The starting design is a nanobody of 125 residues directed at the MTTase N-terminal domain of RimO, the ribosomal protein uS12 methylthiotransferase of Chlamydia abortus. Modelling finds no settled way for it to sit on this target. All structures and binding changes described here are computed, and none has been checked by experiment.

Target sequence: NKIHFISLGCSRNLVDSEVMLGILLKAGYEATELLREADYLILNTCGFLKAARDESTDYLQRIINEKKETAKIILTGCMVSKHKEELKPWLPYVHYVLGSGDVEHILSAIESKES

Starting nanobody: QVQLQESGGGLVQPGGSLRLSCAASGFISSDSLMSWVRQAPGEGREWVSYIFLDDGDTYYADSVKGRFTIARDNVKNTLYLLMDSLKSDDTAVYYCARRPVHWDTSYVDYPPTVWGQGTQVTVSS

Modelled complex:
């Protein structure tokens, strides 16, 4: 199974994305730079500024429009933790939501039967 | 385990109204998202509306905004979809669904989404 990470915003998000990627690679997942090839798309959102939050939701819309029909979306990052109200309109399209303090649980989230 | 049963569908003329009901048997936690999803013949499932049970926030697909209203009666454990100004494009089987939404937890193994059996809505002259 192929994964694609989109990490937006601050250096903390970048570190968290590297941790999650390491966990998934150790579990046998393969990274891809191509959105359309991914079986799982992980969007690590930024919540610091309004513009960053807008970038996050714009990217989410792009993912929804461009992903494989069978691909699943995982949301994580600052917006999940601090600005969940702005994410509510998108939740029907999302397989799983993972708080910023829960990045070590990415493997369980990906393998969840929820949806 | 929660079970959902939809009712209230039927045949209606364009411009008409219907009220769909989704009766829940079993406990539904306040951290749930409840939704209406429809499927027209030969098409994939399209979400229509949903409500967050913790704060009552509601959301609608653009195609139904201003015409449909989602509501919950916690005492009767029932979800409603009030449909006004119905169009032929609204013809579909309408499903009720419940999904847990857990924003801030170490819990990663949530119960699966529960679906009802659906109720047919037909808008035709």
């Amino acid at each position: 199974n192929k994964i694609h990470f989109i990490s937006l915003g601050c250096s903390r998000n970048l570190v968290d994305s590297e941790v999650m990627l390491g966990i998934l690679l150790k579990a046998g997942y393969e990274a891809t730079e191509l959105l359309r090839e991914a079986d799982y798309l992980i969007l690590n959102t930024c919540g610091f500024l309004k513009a960053a939050r807008d970038e996050s939701t714009d990217y989410l819309q792009r993912i929804i429009n461009e992903k494989k029909e069978t691909a699943k979306i995982i949301l994580t990052g600052c917006m999940v933790s601090k600005h969940k109200e702005e994410l509510k309109p998108w939740l029907p399209y999302v397989h799983y939501v993972l708080g910023s303090g829960d990045v070590e649980h990415i493997l369980s989230a990906i393998e969840s039967k929820e949806s | 385990q929660v079970q959902l049963q939809e009712s209230g569908g039927g045949l209606v003329q364009p411009g008409g109204s219907l009220r769909l009901s989704c009766a829940a048997s079993g406990f539904i936690s306040s951290d749930s998202l409840m939704s209406w999803v429809r499927q027209a013949p030969g098409e994939g499932r399209e979400w229509v509306s949903y409500i967050f049970l913790d704060d009552g926030d509601t959301y609608y697909a653009d195609s139904v905004k201003g015409r449909f209203t989602i509501a919950r009666d916690n005492v009767k454990n029932t979800l409603y979809l009030l449909m006004d100004s119905l169009k032929s494009d609204d013809t579909a089987v309408y499903y009720c669904a419940r999904r847990p939404v857990h924003w801030d937890t170490s819990y990663v193994d949530y119960p699966p989404t529960v679906w009802g059996q659906g109720t047919q809505v037909t808008v035709s002259s």

Residues are numbered sequentially along each chain, without an antibody numbering scheme. Each mutant is made from the running best, initially the starting design, and compared with it.

## Mutant 1

Q: What does Y50L/F52D do in the binder's CDR2?

A: It is predicted to weaken binding. Two aromatic rings give way to an aliphatic side chain and an acid, but neither version has a reliable pose to explain the loss.

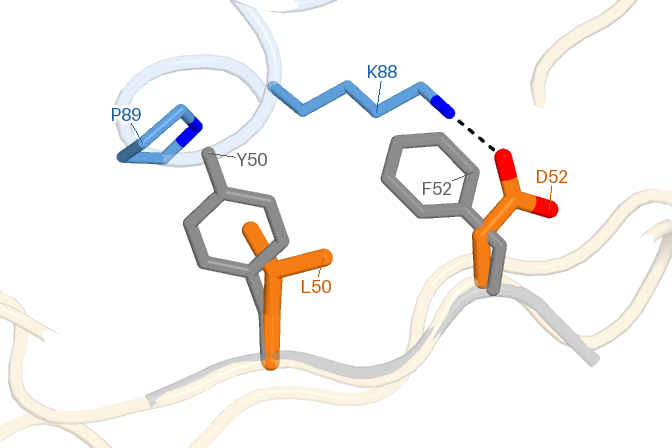
Y50L/F52D near target Lys88 and Pro89, with the old binder laid onto the new pose; old side chains are gray, new ones orange and target residues blue. Each close-up shows one of several predicted models, with close polar atoms joined by dashes; the description keeps to bonds found in a majority of the models.

## Mutant 2

Q: How does D104F in CDR3 fare?

A: Weaker binding is predicted. A hydrophobic ring replaces a negative charge, and with the placement still uncertain, no contact accounts for the result.

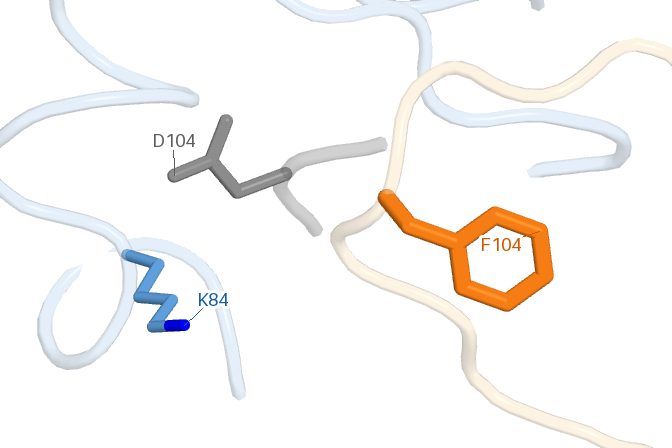
D104F with target Lys84.

## Mutant 3

Q: What follows from F52Q/T105Y, spanning CDR2 and CDR3?

A: The pair is predicted to weaken binding. One loop loses a ring and the other gains one. Without a dependable pose, their effects cannot be separated.

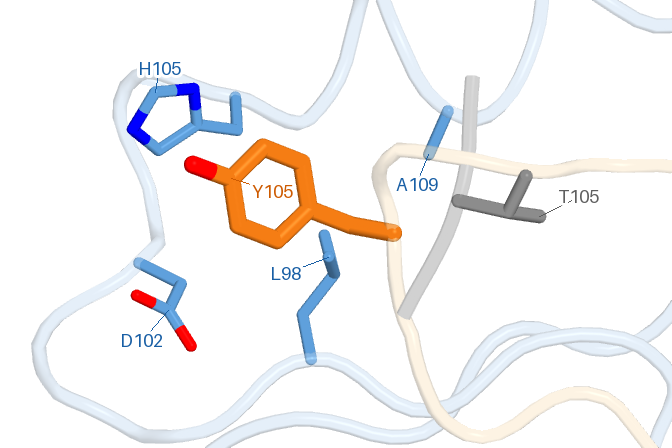
T105Y with target Leu98, Asp102, His105 and Ala109.

## Mutant 4

Q: What is the effect of S106N in CDR3?

A: Predicted binding is essentially unchanged. Swapping a hydroxyl for an amide keeps the position polar, and the pose stays unresolved. The mutation is not kept.

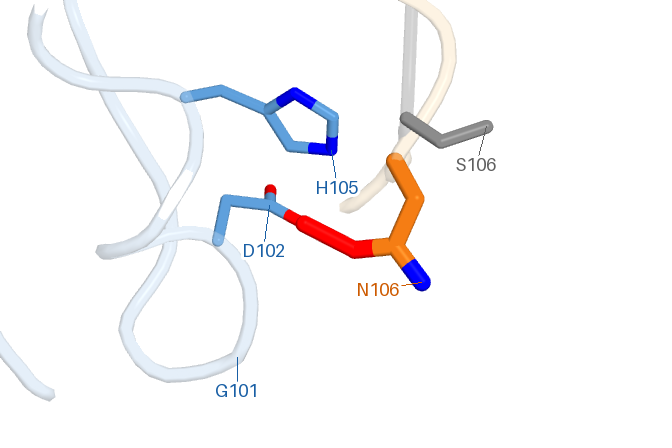
S106N with target Gly101, Asp102 and His105.

## Mutant 5

Q: What happens when D57E lengthens an acidic side chain in CDR2?

A: This is predicted to weaken binding, for reasons the uncertain poses cannot show. The starting design remains the running best.

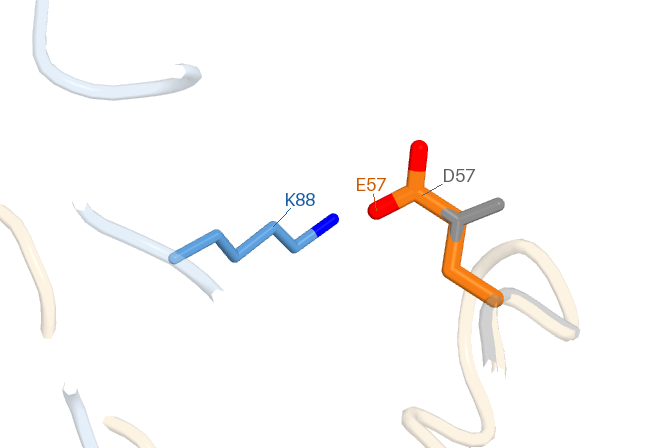
D57E with target Lys88.

## Mutant 6

Q: What does R99Q/V108P do in CDR3?

A: It is predicted to strengthen binding and becomes the running best. The nanobody now has a defined pose, in which its Gln99 rests against target Pro92 and hydrogen-bonds to that residue's backbone. Binder Pro108 makes no lasting contact, though it may stiffen the loop. Either mutation, or both, could be responsible.

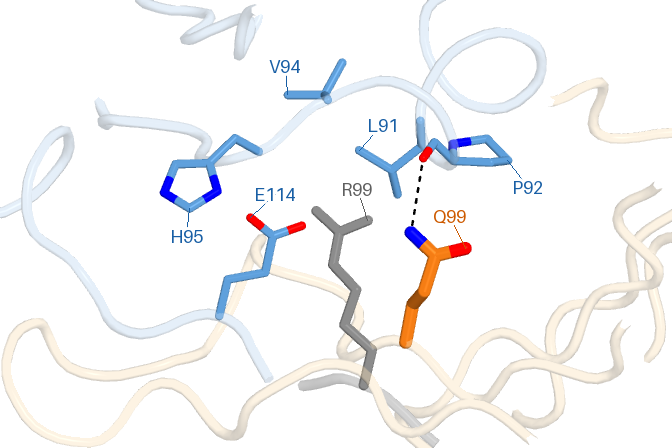
R99Q with target Leu91, Pro92, Val94, His95 and Glu114.

## Mutant 7

Q: How does L33I in CDR1 fare?

A: It leaves predicted binding about level, so the running best stands. Binder Leu33 touches target Pro92, and Ile33 reaches Leu91 as well. Meanwhile binder Pro112 parts from target Ser115, perhaps offsetting the gain.

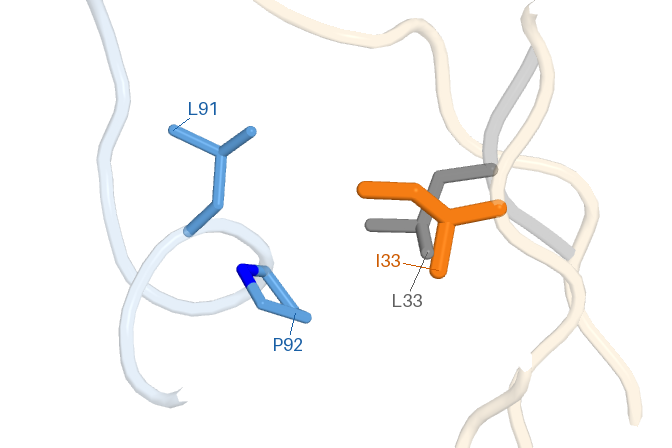
L33I with target Leu91 and Pro92.

## Mutant 8

Q: What about L33I/D57S/P111G, with a mutation in each CDR?

A: The combination is predicted to strengthen binding slightly and is carried forward. Binder Asp57 forms a salt bridge with target Lys88 but lies near the likewise negative Glu85. Ser57 hydrogen-bonds to Lys88 without that repulsion, and binder Asp54 takes up a salt bridge to the lysine.

Ile33 again reaches target Leu91, while binder position 111 has no stable contact before or after. Since L33I alone is neutral, the other mutations probably contribute, although neither is isolated.

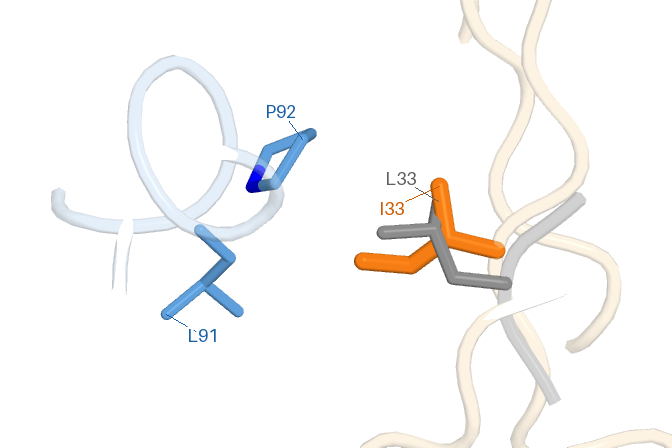
L33I in the triple mutant, with target Leu91 and Pro92.

## Mutant 9

Q: What comes of D109L in CDR3?

A: It is predicted to strengthen binding greatly and joins the running best. Binder Asp109 has no steady partner, whereas Leu109 nestles against target Leu91 and Val94 and forms a backbone hydrogen bond with His95. This nonpolar patch plausibly suits leucine much better than a charge.

The pose also shifts. Binder Thr105 and Ser106 hydrogen-bond to the backbone of target Gly99, and Ser106 meets Leu98. In exchange, binder Ile33, Asp54 and Pro112 lose their respective interactions with target Leu91, Lys88 and Glu114.

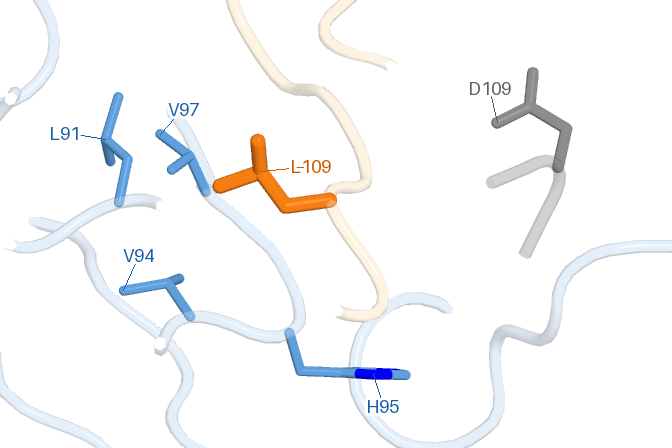
D109L with target Leu91, Val94, His95 and Val97.

## Mutant 10

Q: How does the aromatic swap W103Y in CDR3 fare?

A: Stronger binding is predicted, and the mutation is kept. Binder Trp103 lies against target Lys84, Lys88 and Leu91, while Tyr103 retains only Leu91. Binder Gln99 also loses its packing against target Pro92. The smaller ring may fit more easily, but the contacts alone do not explain the gain.

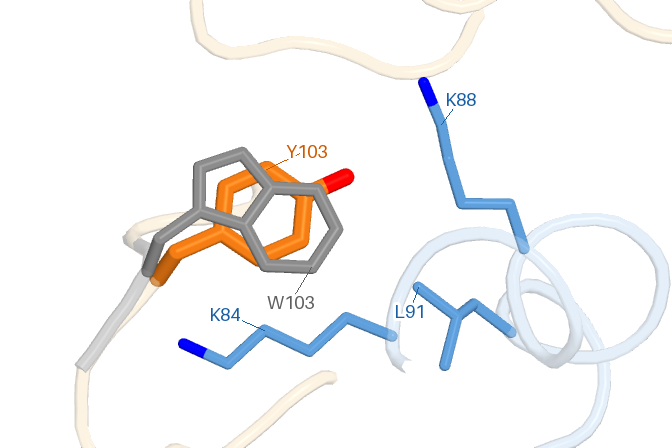
W103Y with target Lys84, Lys88 and Leu91.

## Mutant 11

Q: What does F52Q in CDR2 do on its own?

A: It is predicted to weaken binding sharply. Binder Phe52 leans on target Lys88 and Leu91, and with Gln52 the pose becomes uncertain. A polar amide probably cannot replace a ring against leucine and the hydrocarbon stem of lysine. Both earlier mutants lacking Phe52 also fare worse.

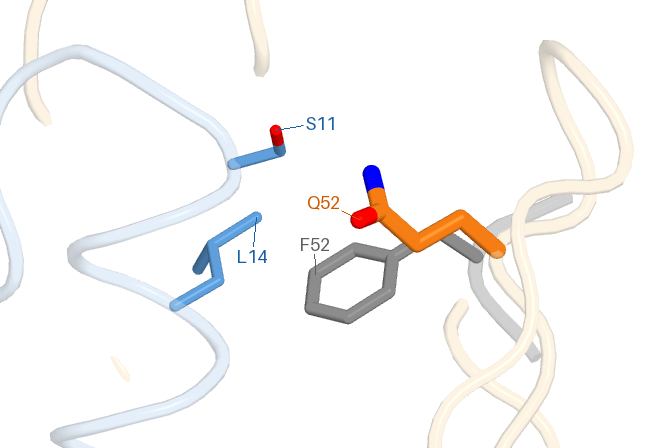
F52Q with target Ser11 and Leu14, the old binder laid onto the new pose.

## Mutant 12

Q: What results from D54Y/S57N/Y110W, across CDR2 and CDR3?

A: Together they are predicted to weaken binding. Binder Asp54 only grazes target Lys88, and Tyr54 hydrogen-bonds to Glu85 instead. Asn57 gives up serine's hydrogen bond to target Lys88, merely brushing it and Glu85.

Trp110 keeps tyrosine's backbone bond to target His95 and its packing against Lys113 and Glu114. It gains a hydrogen bond to Ser112, but loses the one to Lys113 and the packing against His95 and Ser112. The losses apparently outweigh the gains, which include new contacts by binder Arg45, Trp47 and Gln99, but no single mutation can be blamed.

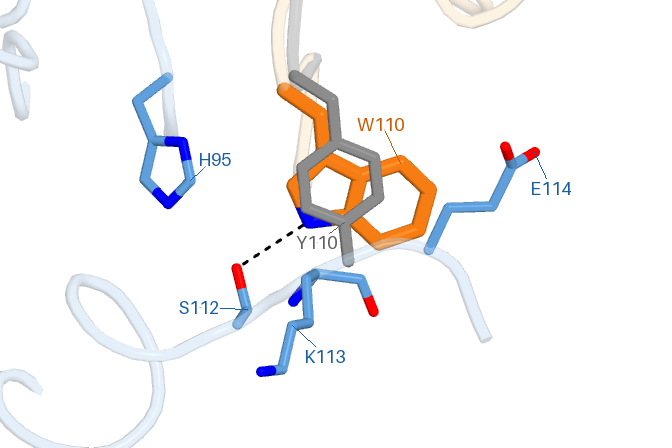
Y110W with target His95, Ser112, Lys113 and Glu114.

## Mutant 13

Q: How does Y59M/S106V, also in CDR2 and CDR3, compare?

A: Much weaker binding is predicted, and the pose is no longer reliable. Binder Tyr59 covers target Lys88 and Pro89, while Ser106 touches Leu98 and hydrogen-bonds to Asp102 and the Gly99 backbone. Methionine lacks the flat ring and valine lacks the hydroxyl, so either loss could matter.

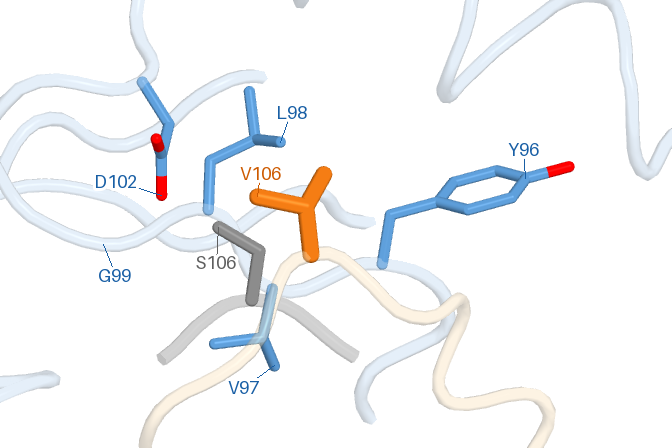
S106V with target Tyr96, Val97, Leu98, Gly99 and Asp102.

## Mutant 14

Q: What is the effect of D54T in CDR2?

A: It is predicted to weaken binding greatly. Binder Asp54 makes only glancing contact with target Lys88 and Thr54 has no steady partner, so local contacts explain little. The effect may be indirect: binder Tyr103, Thr105 and Ser106 let go of target Leu91, Gly99 and Leu98, respectively, although binder Ile33, Trp47 and Gln99 gain contacts.

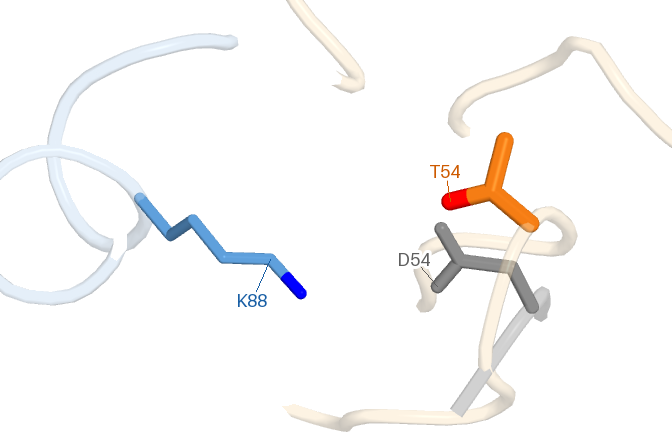
D54T with target Lys88.

## Mutant 15

Q: What does P108T do in CDR3?

A: A large drop in binding is predicted. Binder Pro108 sits against target Tyr96, whereas Thr108 hydrogen-bonds to the Val97 backbone. Binder Tyr103 moves from target Leu91 to Lys84, and binder Trp47 and Tyr50 lose packing against target Tyr93 and Pro89. Proline's rigid ring may hold a loop shape that supports the wider interface.

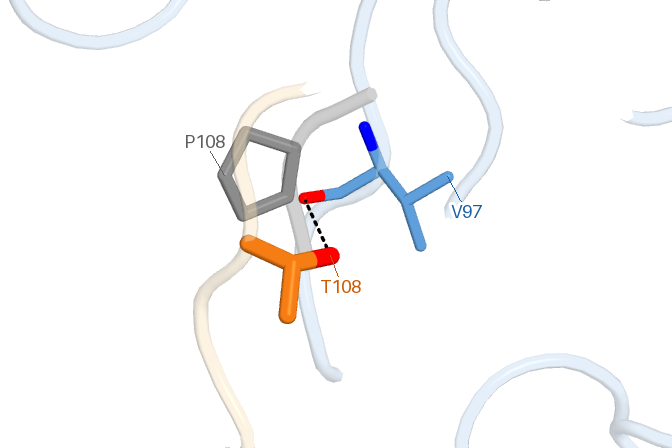
P108T with target Val97.

## Mutant 16

Q: How does Y110D in CDR3 fare?

A: It is predicted to weaken binding severely. Binder Tyr110 spans target His95, Ser112, Lys113 and Glu114. Asp110 keeps only Glu114, whose matching charge probably repels it. Binder Trp47, Ser57 and Tyr103 lose contacts too.

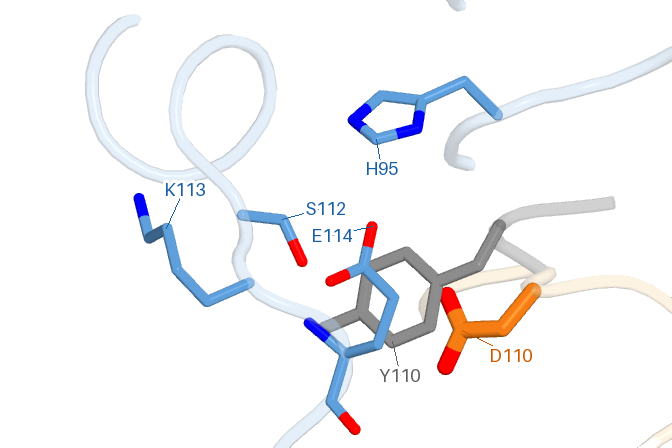
Y110D with target His95, Ser112, Lys113 and Glu114.

## Mutant 17

Q: What follows from P108M in CDR3?

A: It is predicted to weaken binding greatly. Binder Met108 trades proline's contact with target Tyr96 for packing and a backbone bond with Val97. Other hydrogen bonds appear, but binder Ser57, Tyr103 and Thr105 lose their respective holds on target Lys88, Leu91 and Gly99. Polar and nonpolar replacements both fare poorly, which suggests that proline's shape is what counts.

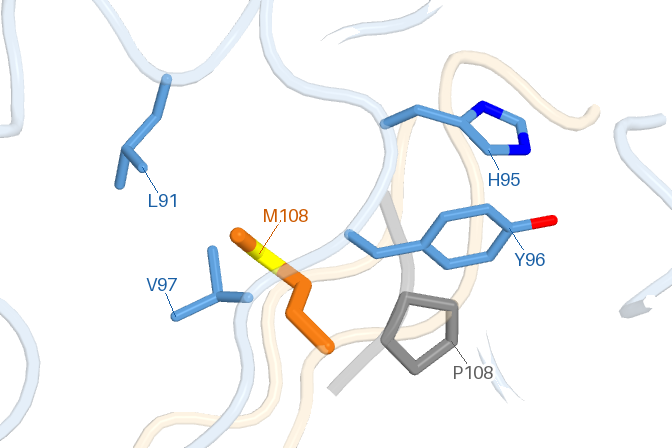
P108M with target Leu91, His95, Tyr96 and Val97.

## What the target favors

The overall best is mutant 10, which carries L33I/D57S/R99Q/W103Y/V108P/D109L/P111G and is predicted to bind far more strongly than the starting design.

Final sequence: QVQLQESGGGLVQPGGSLRLSCAASGFISSDSIMSWVRQAPGEGREWVSYIFLDDGSTYYADSVKGRFTIARDNVKNTLYLLMDSLKSDDTAVYYCARQPVHYDTSYPLYGPTVWGQGTQVTVSS

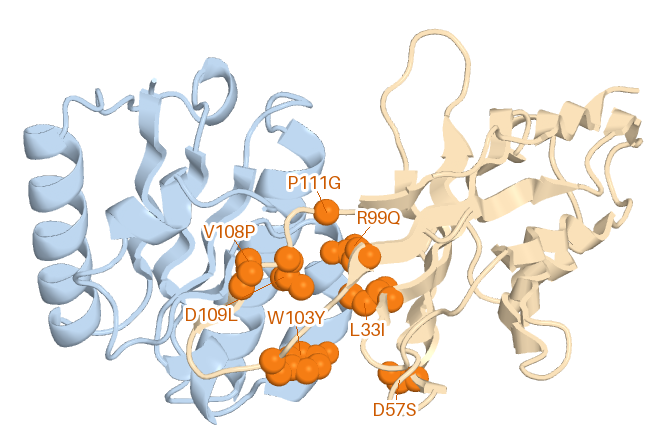
The final complex, with the target pale blue, the binder pale orange and side chains that differ from the start as orange spheres.

The predictions favor a CDR3 that runs along the target from His95 to Gly99, joined backbone to backbone through binder Thr105, Tyr107, Leu109 and Tyr110. Within that loop they prefer proline at 108, a hydrophobic leucine at 109 facing target Leu91 and Val94, and tyrosine at 110. Tyrosine does better than tryptophan at 103, and a small hydrogen-bonding residue seems to suit 106.

Against the target's helical stretch from Lys88 to Tyr93, the modelled interface relies on the binder's aromatic Trp47, Tyr50, Phe52 and Tyr59, with the clearest evidence for Phe52. Binder Asp55 and Ser57 give target Lys88 polar partners, and Asp54 is best retained despite its faint contact.

The predictions disfavor acids at binder positions 109 and 110, polar replacements for Phe52, and giving up Pro108, even in return for new hydrogen bonds.